Side-chain requirements of a nanobody directed at a DUF2267 protein

The target is a bacterial DUF2267 domain-containing protein. Its binding site is a largely helical surface with an adjoining loop, where several methionines lie among charged side chains. All structures and binding effects described here come from computation, not measurement.

Target sequence: MSFMDLVQQVAANLEIDQGKAEKGIGAVLMALRMSLDPAGFAQVRLALPNCESLMGRALMSGARTGEMAALIGPTGLMAALAAAGYQKDDIPQLGRLVLEHLRPTIGTAQVEKFLQGAPALRG

Starting nanobody (VHH) sequence: EVQLVESGGGLVQPGRSLTLSCAASGFTFSTATMGWYRQAPGKQRELVAAIDIRGTEYADSVKGRFTISRDNAKNSIYLQMNSLRPEDTALYYCAAVVFEEIIRIYWGQGTQVTVSS

Predicted structure:
Amino acid sequence: MSFMDLVQQVAANLEIDQGKAEKGIGAVLMALRMSLDPAGFAQVRLALPNCESLMGRALMSGARTGEMAALIGPTGLMAALAAAGYQKDDIPQLGRLVLEHLRPTIGTAQVEKFLQGAPALRG
Amino acid sequence: EVQLVESGGGLVQPGRSLTLSCAASGFTFSTATMGWYRQAPGKQRELVAAIDIRGTEYADSVKGRFTISRDNAKNSIYLQMNSLRPEDTALYYCAAVVFEEIIRIYWGQGTQVTVSS
């Protein structure tokens, strides 16, 4: 699975432009990075070689005052998605699209553990 | 230790150009997302431009006038600012997102740009 395939699928399914899709994917990846152990996230990097670019752009676009702290938990994820222009009703579908793309790579156990901490993404 | 050192600010007349530079060290530069923010007096800091390996992004207020670029050999990013206006007056900050153990955004000390007739 390539980076462009996921971006194109999210954009098409949510009927949004590629830039908004990239920022949404980046926000979910930031939450995954904080949730998965290093071995689990290394598998994400192998499947999505540009994942740091997606996360970095989501973070920079979401900066509100120029002061940045590490975002923690579901509140930070939801703030990043709101800054990228996502509405509450779109978030479960975004989560499903991203996590189902990654499930063959990181496994069902890690996806379900992540969703326990970020239930808004359960689609 | 992450360091971002801005330079190139100054006083210029409206319609003129400036190039800002930011030299970076202490992290893997080639894959980092970097950018320029600015803070005008009495306003919140705002993103001006961002760059990573996938491309660039600009605030609407600077599109067509400003260009961000990067030079991986020099570990530097640049902001070419053309057709400067008084409303571009601000303290300009270089920023980098670093993905090691902790996801952090780092800021430089800032370089002042003043556009005055």
């Amino acid at each position: 699975m390539s980076f462009m395939d996921l971006v194109q699928q999210v954009a098409a399914n949510l009927e949004i432009d590629q830039g908004k899709a990239e920022k949404g994917i980046g926000a979910v990846l930031m939450a995954l990075r904080m949730s998965l152990d290093p071995a689990g996230f290394a598998q994400v990097r192998l499947a999505l070689p540009n994942c740091e670019s997606l996360m970095g752009r989501a973070l920079m676009s979401g900066a509100r005052t120029g002061e940045m702290a590490a975002l923690i938990g579901p509140t930070g994820l939801m703030a990043a998605l709101a800054a990228a222009g996502y509405q509450k009703d779109d978030i479960p579908q975004l989560g499903r699209l991203v996590l189902e793309h990654l499930r063959p790579t990181i496994g069902t156990a890690q996806v379900e553990k992540f969703l326990q901490g970020a239930p808004a993404l359960r689609g | 230790e992450v360091q971002l050192v801005e330079s190139g600010g100054g006083l210029v007349q409206p319609g003129r150009s400036l190039t800002l530079s930011c030299a970076a060290s202490g992290f893997t530069f080639s894959t980092a997302t970097m950018g320029w923010y600015r803070q005008a007096p009495g306003k919140q800091r705002e993103l001006v431009a961002a760059i990573d390996i996938r491309g660039t992004e600009y605030a609407d207020s600077v599109k067509g006038r400003f260009t961000i670029s990067r030079d991986n050999a020099k570990n530097s990013i640049y902001l070419q600012m053309n057709s400067l206006r008084p409303e571009d007056t601000a303290l300009y900050y270089c920023a980098a997102v670093v993905f090691e153990e902790i996801i952090r955004i780092y800021w430089g000390q800032g370089t002042q740009v003043t556009v005055s007739s």

Residues are numbered sequentially along each chain, not by an antibody scheme. Initially, the binder's T33, V97 and F99 cover the target helix from E52 to M60, while its D52 and E57 pair with target R57. Each candidate carries one substitution in the template, the best design so far.

With T33Y, the binder likely ranks far below the template in predicted binding. This CDR1 threonine rests against target G56, R57 and M60, whereas the tyrosine variant cannot be placed reliably. A position so close to the helix probably lacks room for an aromatic ring.

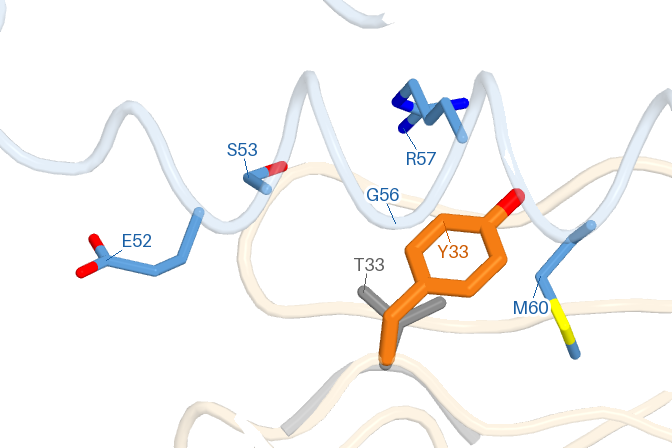
T33Y beside target G56, R57 and M60, with the old side chain gray, the new one orange and target residues blue. These views use one predicted model apiece and draw its polar contacts as dashes; only those that persist from model to model count as bonds in the text.

Relative to the template, A95E is predicted to strongly disfavor complex formation. Binder A95, at the base of CDR3, only grazes target M60, and glutamate leaves the binding geometry uncertain. Burying a larger, charged group beside methionine is a plausible cost.

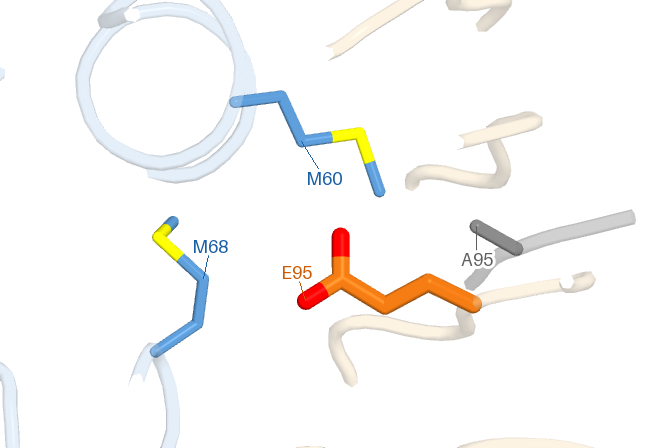
A95E with target M60 and M68.

If D52T is made, the binder is expected to bind the target better. The CDR2 aspartate hydrogen-bonds to target S53 and forms a salt bridge with R57; threonine keeps only packing against R57. Elsewhere, binder V97 loses contact with target G56 and M60, but framework Y37 gains a hydrogen bond to the target's A63 backbone and packs against T65 and G66. Better seating on this loop may outweigh the lost charge pair. D52T enters the template.

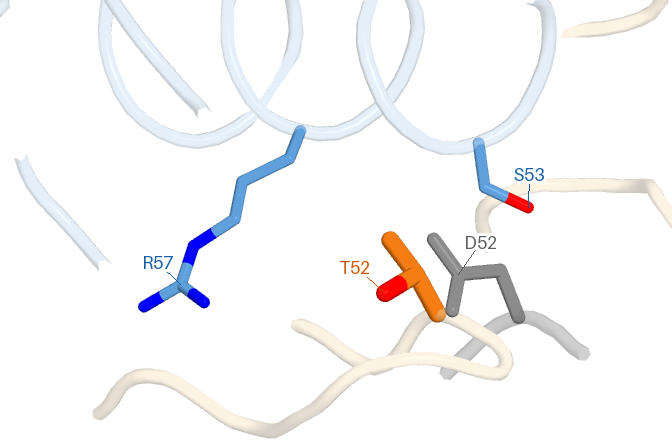
D52T beside target S53 and R57.

Relative to the new template, E100G makes the nanobody a much poorer predicted binder. E100 in CDR3 hydrogen-bonds through its backbone to target R33, and the glycine variant has no dependable binding mode. Since glycine retains those backbone atoms, added loop flexibility is a possible cause.

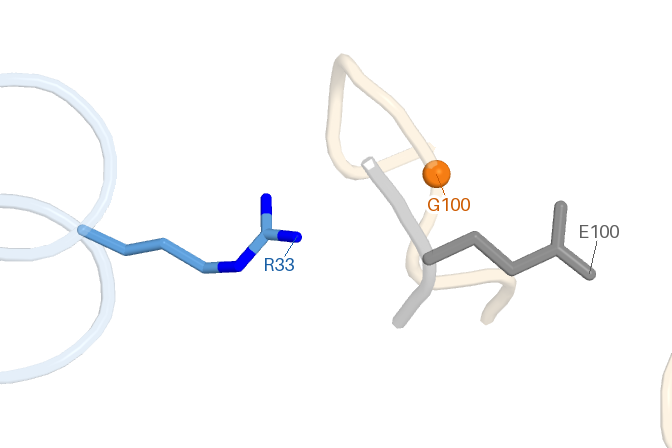
E100G with target R33.

Computed binding drops sharply with G35S. Binder G35, in CDR1, lies just within reach of target M60, and the serine variant yields no convincing complex. Even a small side chain may crowd this spot or disturb the nanobody's local structure.

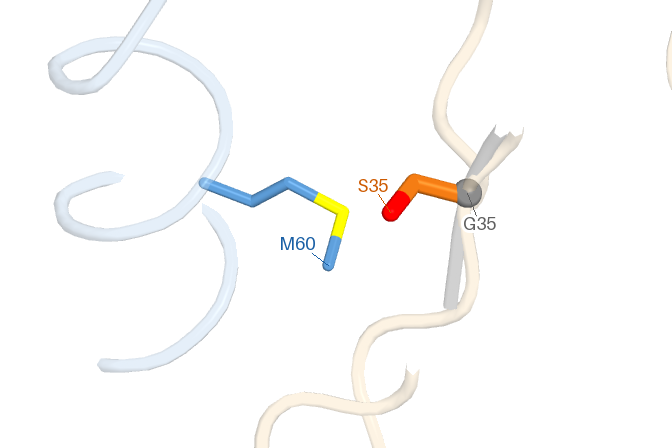
G35S overlaid on the template's pose, near target M60.

Per the model, I103F probably lowers affinity a great deal. In the current template this CDR3 isoleucine lies against target I72; with phenylalanine, the binder's placement is unresolved. Both residues are hydrophobic, which points to size or shape as the difficulty.

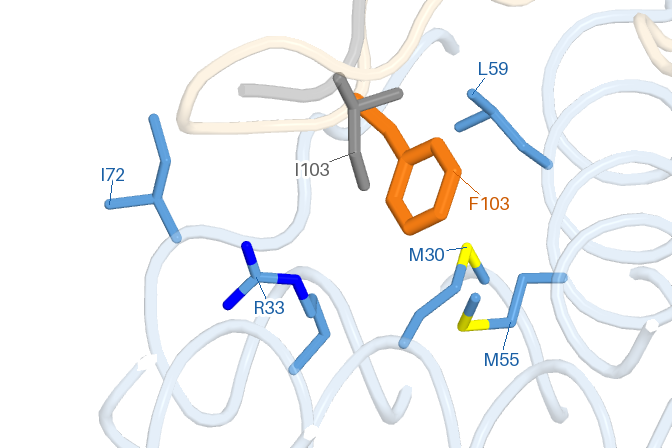
I103F among target M30, L59 and I72.

With E101Y, predicted binding ranks far below that of the template. E101 also contacts target R33 through the CDR3 backbone, and no reliable arrangement emerges for tyrosine. That backbone contact does not explain why the side chain matters.

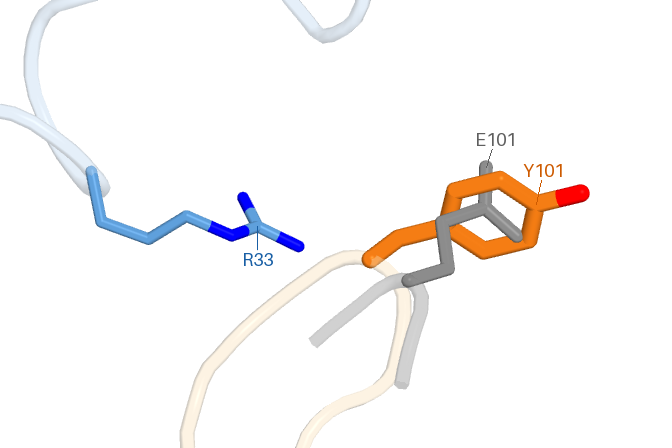
E101Y beside target R33.

G35W seems, in the model, to disfavor complex formation severely. Where glycine brushes target M60, the largest side chain leaves no credible fit. Together with the serine result, this suggests that the position needs to stay free of a side chain.

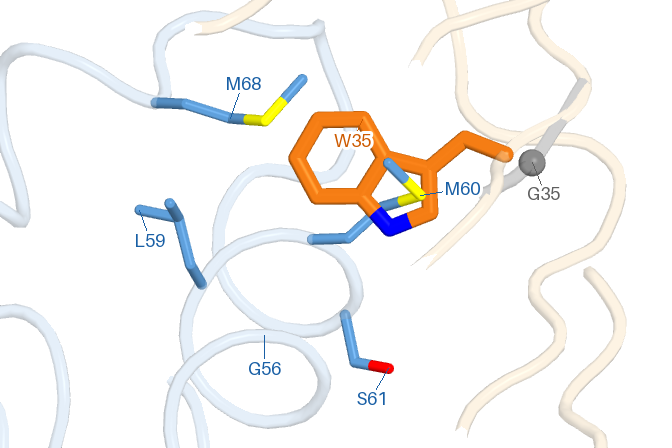
G35W overlaid on the template's pose, with target L59, M60 and M68.

If A95F is made, the binder is expected to bind much worse. The alanine lightly touches target M60 and M68, while the phenylalanine variant cannot be positioned with confidence. Aromatic rings often suit methionine, so the similar outcomes of glutamate and phenylalanine implicate limited space more than charge alone.

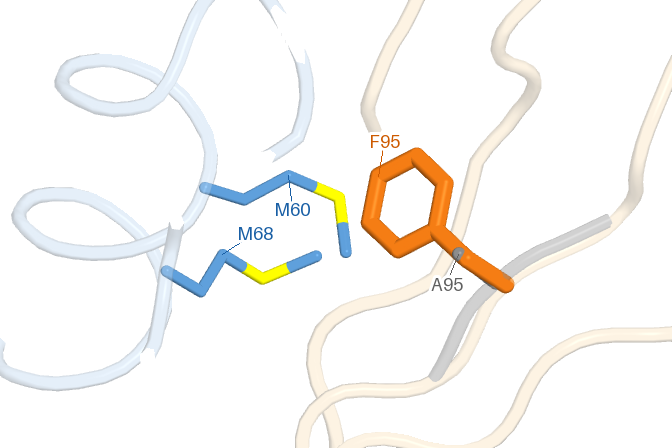
A95F overlaid on the template's pose, near target M60 and M68.

T56N makes the nanobody a far poorer binder in the prediction. Threonine and asparagine at this CDR2 position both make only marginal contact with target R57. The distant hydrogen bond from the binder's E101 backbone to target R33 disappears, but the local contacts do not account for so large a decline.

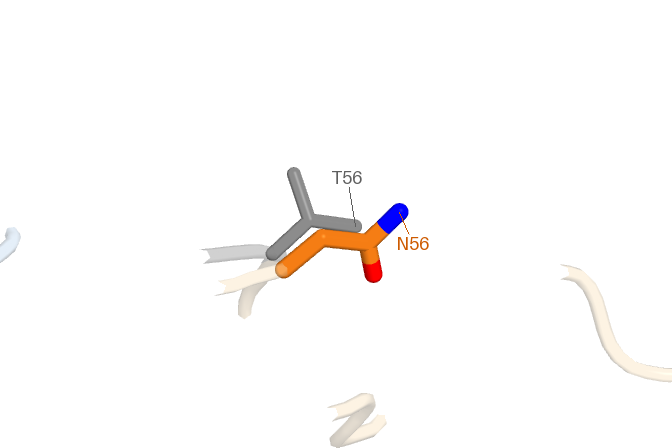
T56N, with no target residue near enough to be drawn.

Predicted binding falls steeply with E57Q. This CDR2 glutamate forms salt bridges with target K23, R57 and R64 and a hydrogen bond with S61; glutamine gives no trustworthy complex. Because the amide is similar in size but neutral, the negative charge is probably what this basic patch requires.

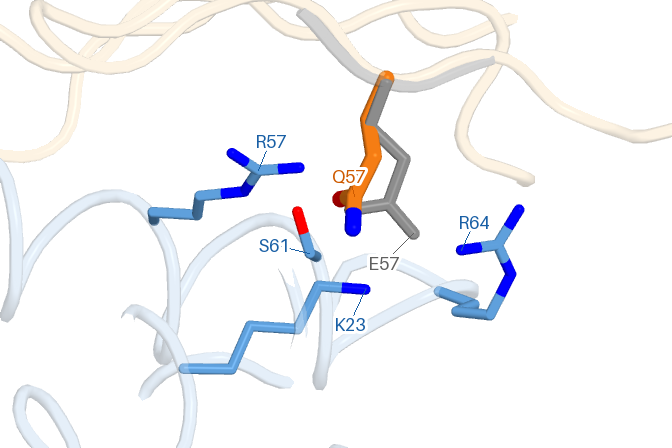
E57Q overlaid on the template's pose, with target K23, R57, S61 and R64.

According to the model, I105L probably leaves affinity about the same. Leucine preserves this CDR3 position's contact with target M68 and adds G66, while binder Y37 loses M68 and binder E101 loses its bond to target R33. These changes may offset one another, and the template keeps isoleucine.

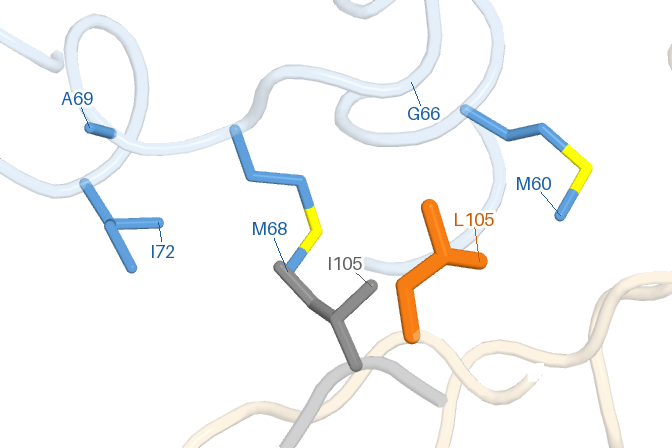
I105L beside target G66 and M68.

With I103P, the binder likely ranks above the template in predicted binding. Isoleucine packs against target I72, whereas proline also reaches M30 and L59. Binder T33 gains hydrogen bonds to the target backbone at S53 and R57, and binder Y37 trades target M68 for R64. The compact ring may fit this hydrophobic patch while restraining CDR3 in a useful shape. I103P is carried forward with D52T.

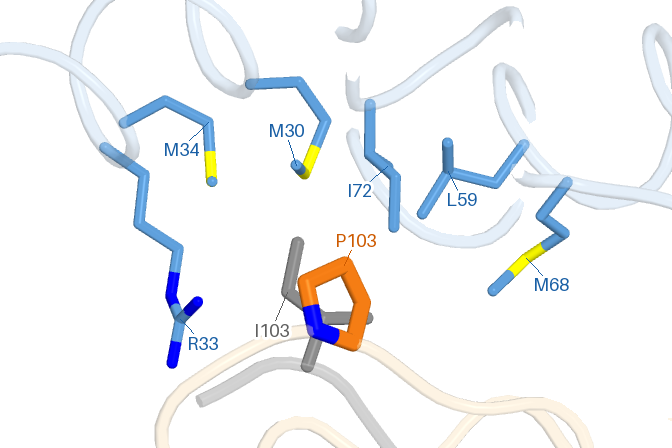
I103P among target M30, L59 and I72.

Relative to this template, F99V is predicted to disfavor complex formation greatly. The CDR3 phenylalanine spans target M30, R33, E52, M55, G56 and L59, of which valine retains only E52. New contacts from binder V97, I102 and I105 apparently cannot replace the broad aromatic surface.

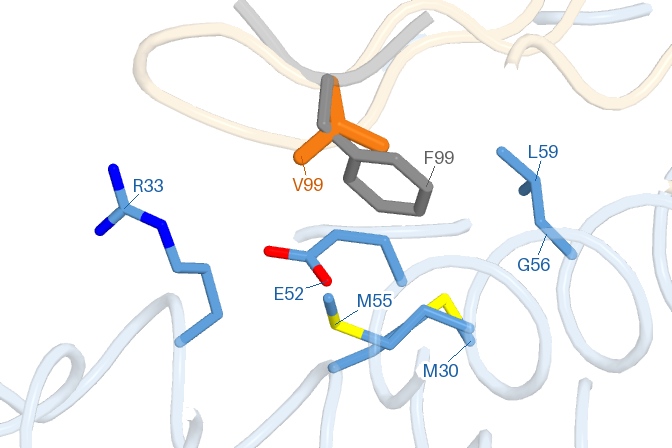
F99V with target M30, R33, E52, M55, G56 and L59.

If F99L is made, binding is expected to be far worse. Leucine is larger than valine, yet it gives no well-defined complex in place of the ring's extensive packing. Hydrophobicity alone seems insufficient, and the reach and flat face of phenylalanine probably both matter.

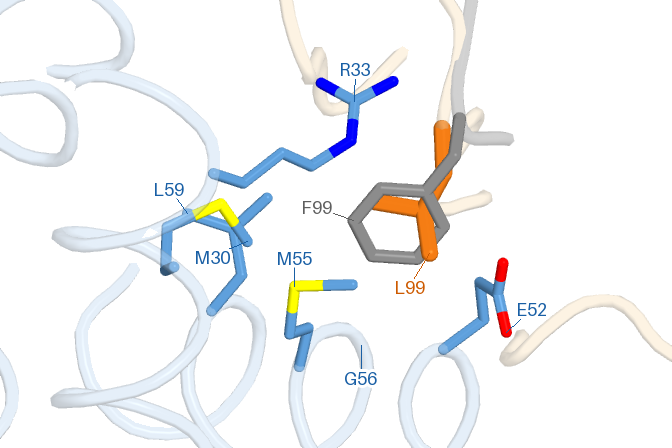
F99L with target M30, R33, E52, M55, G56 and L59.

The reversion T52D makes the nanobody a much poorer predicted binder. Aspartate recovers its hydrogen bond to target S53 and salt bridge with R57, but binder T33 and Y37 lose hydrogen bonds to the target backbone, including Y37's bond to A63. This mirrors D52T and suggests that an attractive local charge pair can come at the expense of the wider fit.

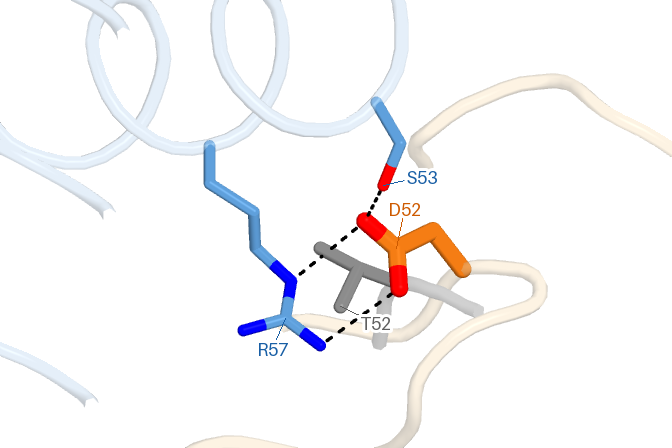
T52D beside target S53 and R57.

Modelled binding goes up with E57D. Aspartate keeps the salt bridges to target K23 and R57 while giving up the hydrogen bond to S61. The binder's T56 backbone gains a hydrogen bond to target R57, although Y37 loses contact with target R64. Unlike glutamine, the shorter acid preserves the charge, and it may draw CDR2 closer to the helix. E57D joins the template.

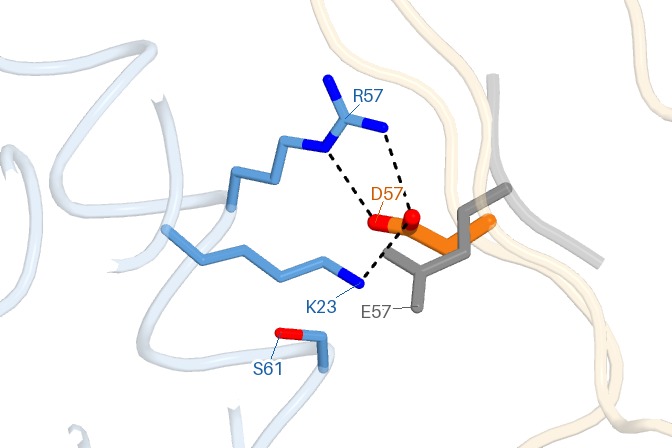
E57D with target K23, R57 and S61.

Per the model, T33P probably reduces affinity substantially. Proline touches target G56 and M60 just as threonine does, but the framework contacts shift: binder Y37 moves its hydrogen bond from the target's A63 backbone to that of M60 and leaves G66, and binder L47 loses M60. Proline's backbone constraint may alter how the whole nanobody sits.

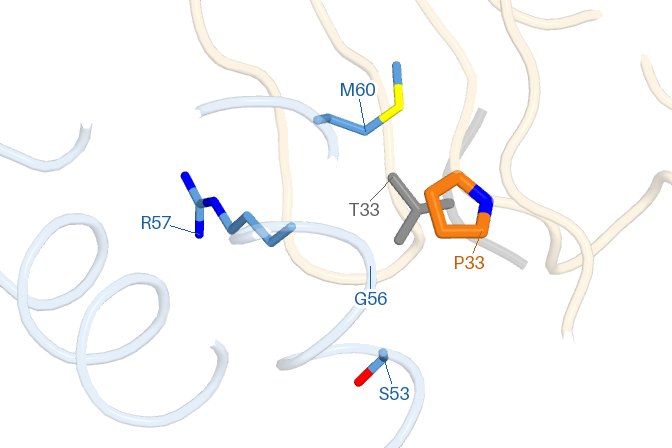
T33P beside target G56 and M60.

With T52Q, the binder likely ranks alongside the template in predicted binding. Glutamine maintains the packing against target R57 and adds a hydrogen bond to it, without evident benefit. The position appears to accept neutral polar residues of different lengths, and threonine is retained.

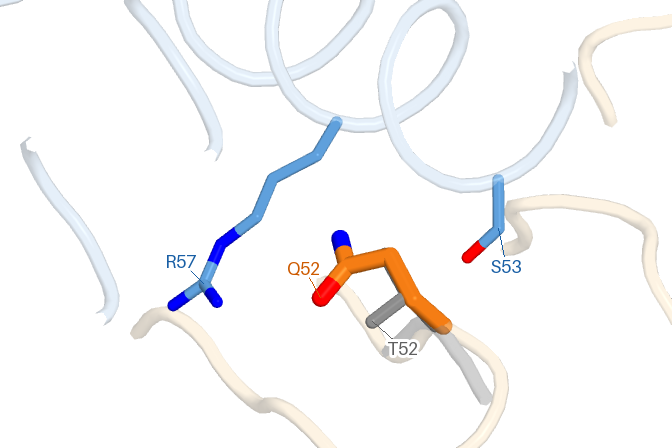
T52Q beside target S53 and R57.

The best design overall is D52T+I103P+E57D. It is predicted to bind far better than the starting nanobody, and its interface is modelled with confidence.

Final sequence: EVQLVESGGGLVQPGRSLTLSCAASGFTFSTATMGWYRQAPGKQRELVAAITIRGTDYADSVKGRFTISRDNAKNSIYLQMNSLRPEDTALYYCAAVVFEEIPRIYWGQGTQVTVSS

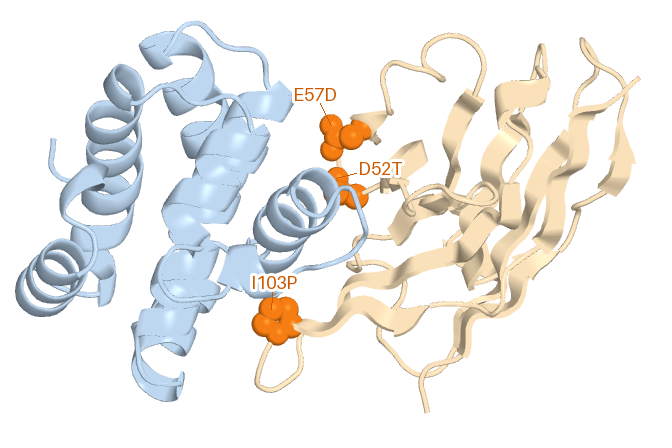
The final complex, with the target pale blue, the binder pale orange and the side chains of D52T+I103P+E57D as orange spheres.

The predictions favor a binder that combines closely fitted hydrophobic packing with a well-placed negative charge. In CDR3, this means phenylalanine at 99 across target M55, G56 and L59, and proline at 103 against target M30, L59 and I72, while either isoleucine or leucine serves at 105 beside target M68. In CDR2, it means an acid at 57, preferably aspartate, facing target K23 and R57, with neutral threonine or glutamine at 52. Binder T33 rests on the helix, and framework Y37, Q44, R45, L47 and W107 engage the target loop from A63 to G66, although no candidate tests these framework residues directly.

The same predictions argue against enlarging binder G35 or A95 near target M60, against tyrosine or proline at 33, and against phenylalanine at 103. They also disfavor a smaller aliphatic residue at 99, aspartate at 52 and loss of the charge at 57. Binder T56, E100 and E101 are best left as they are on present evidence, since the one substitution tried at each sharply lowers predicted binding even though their hydrogen bonds to the target run through the backbone.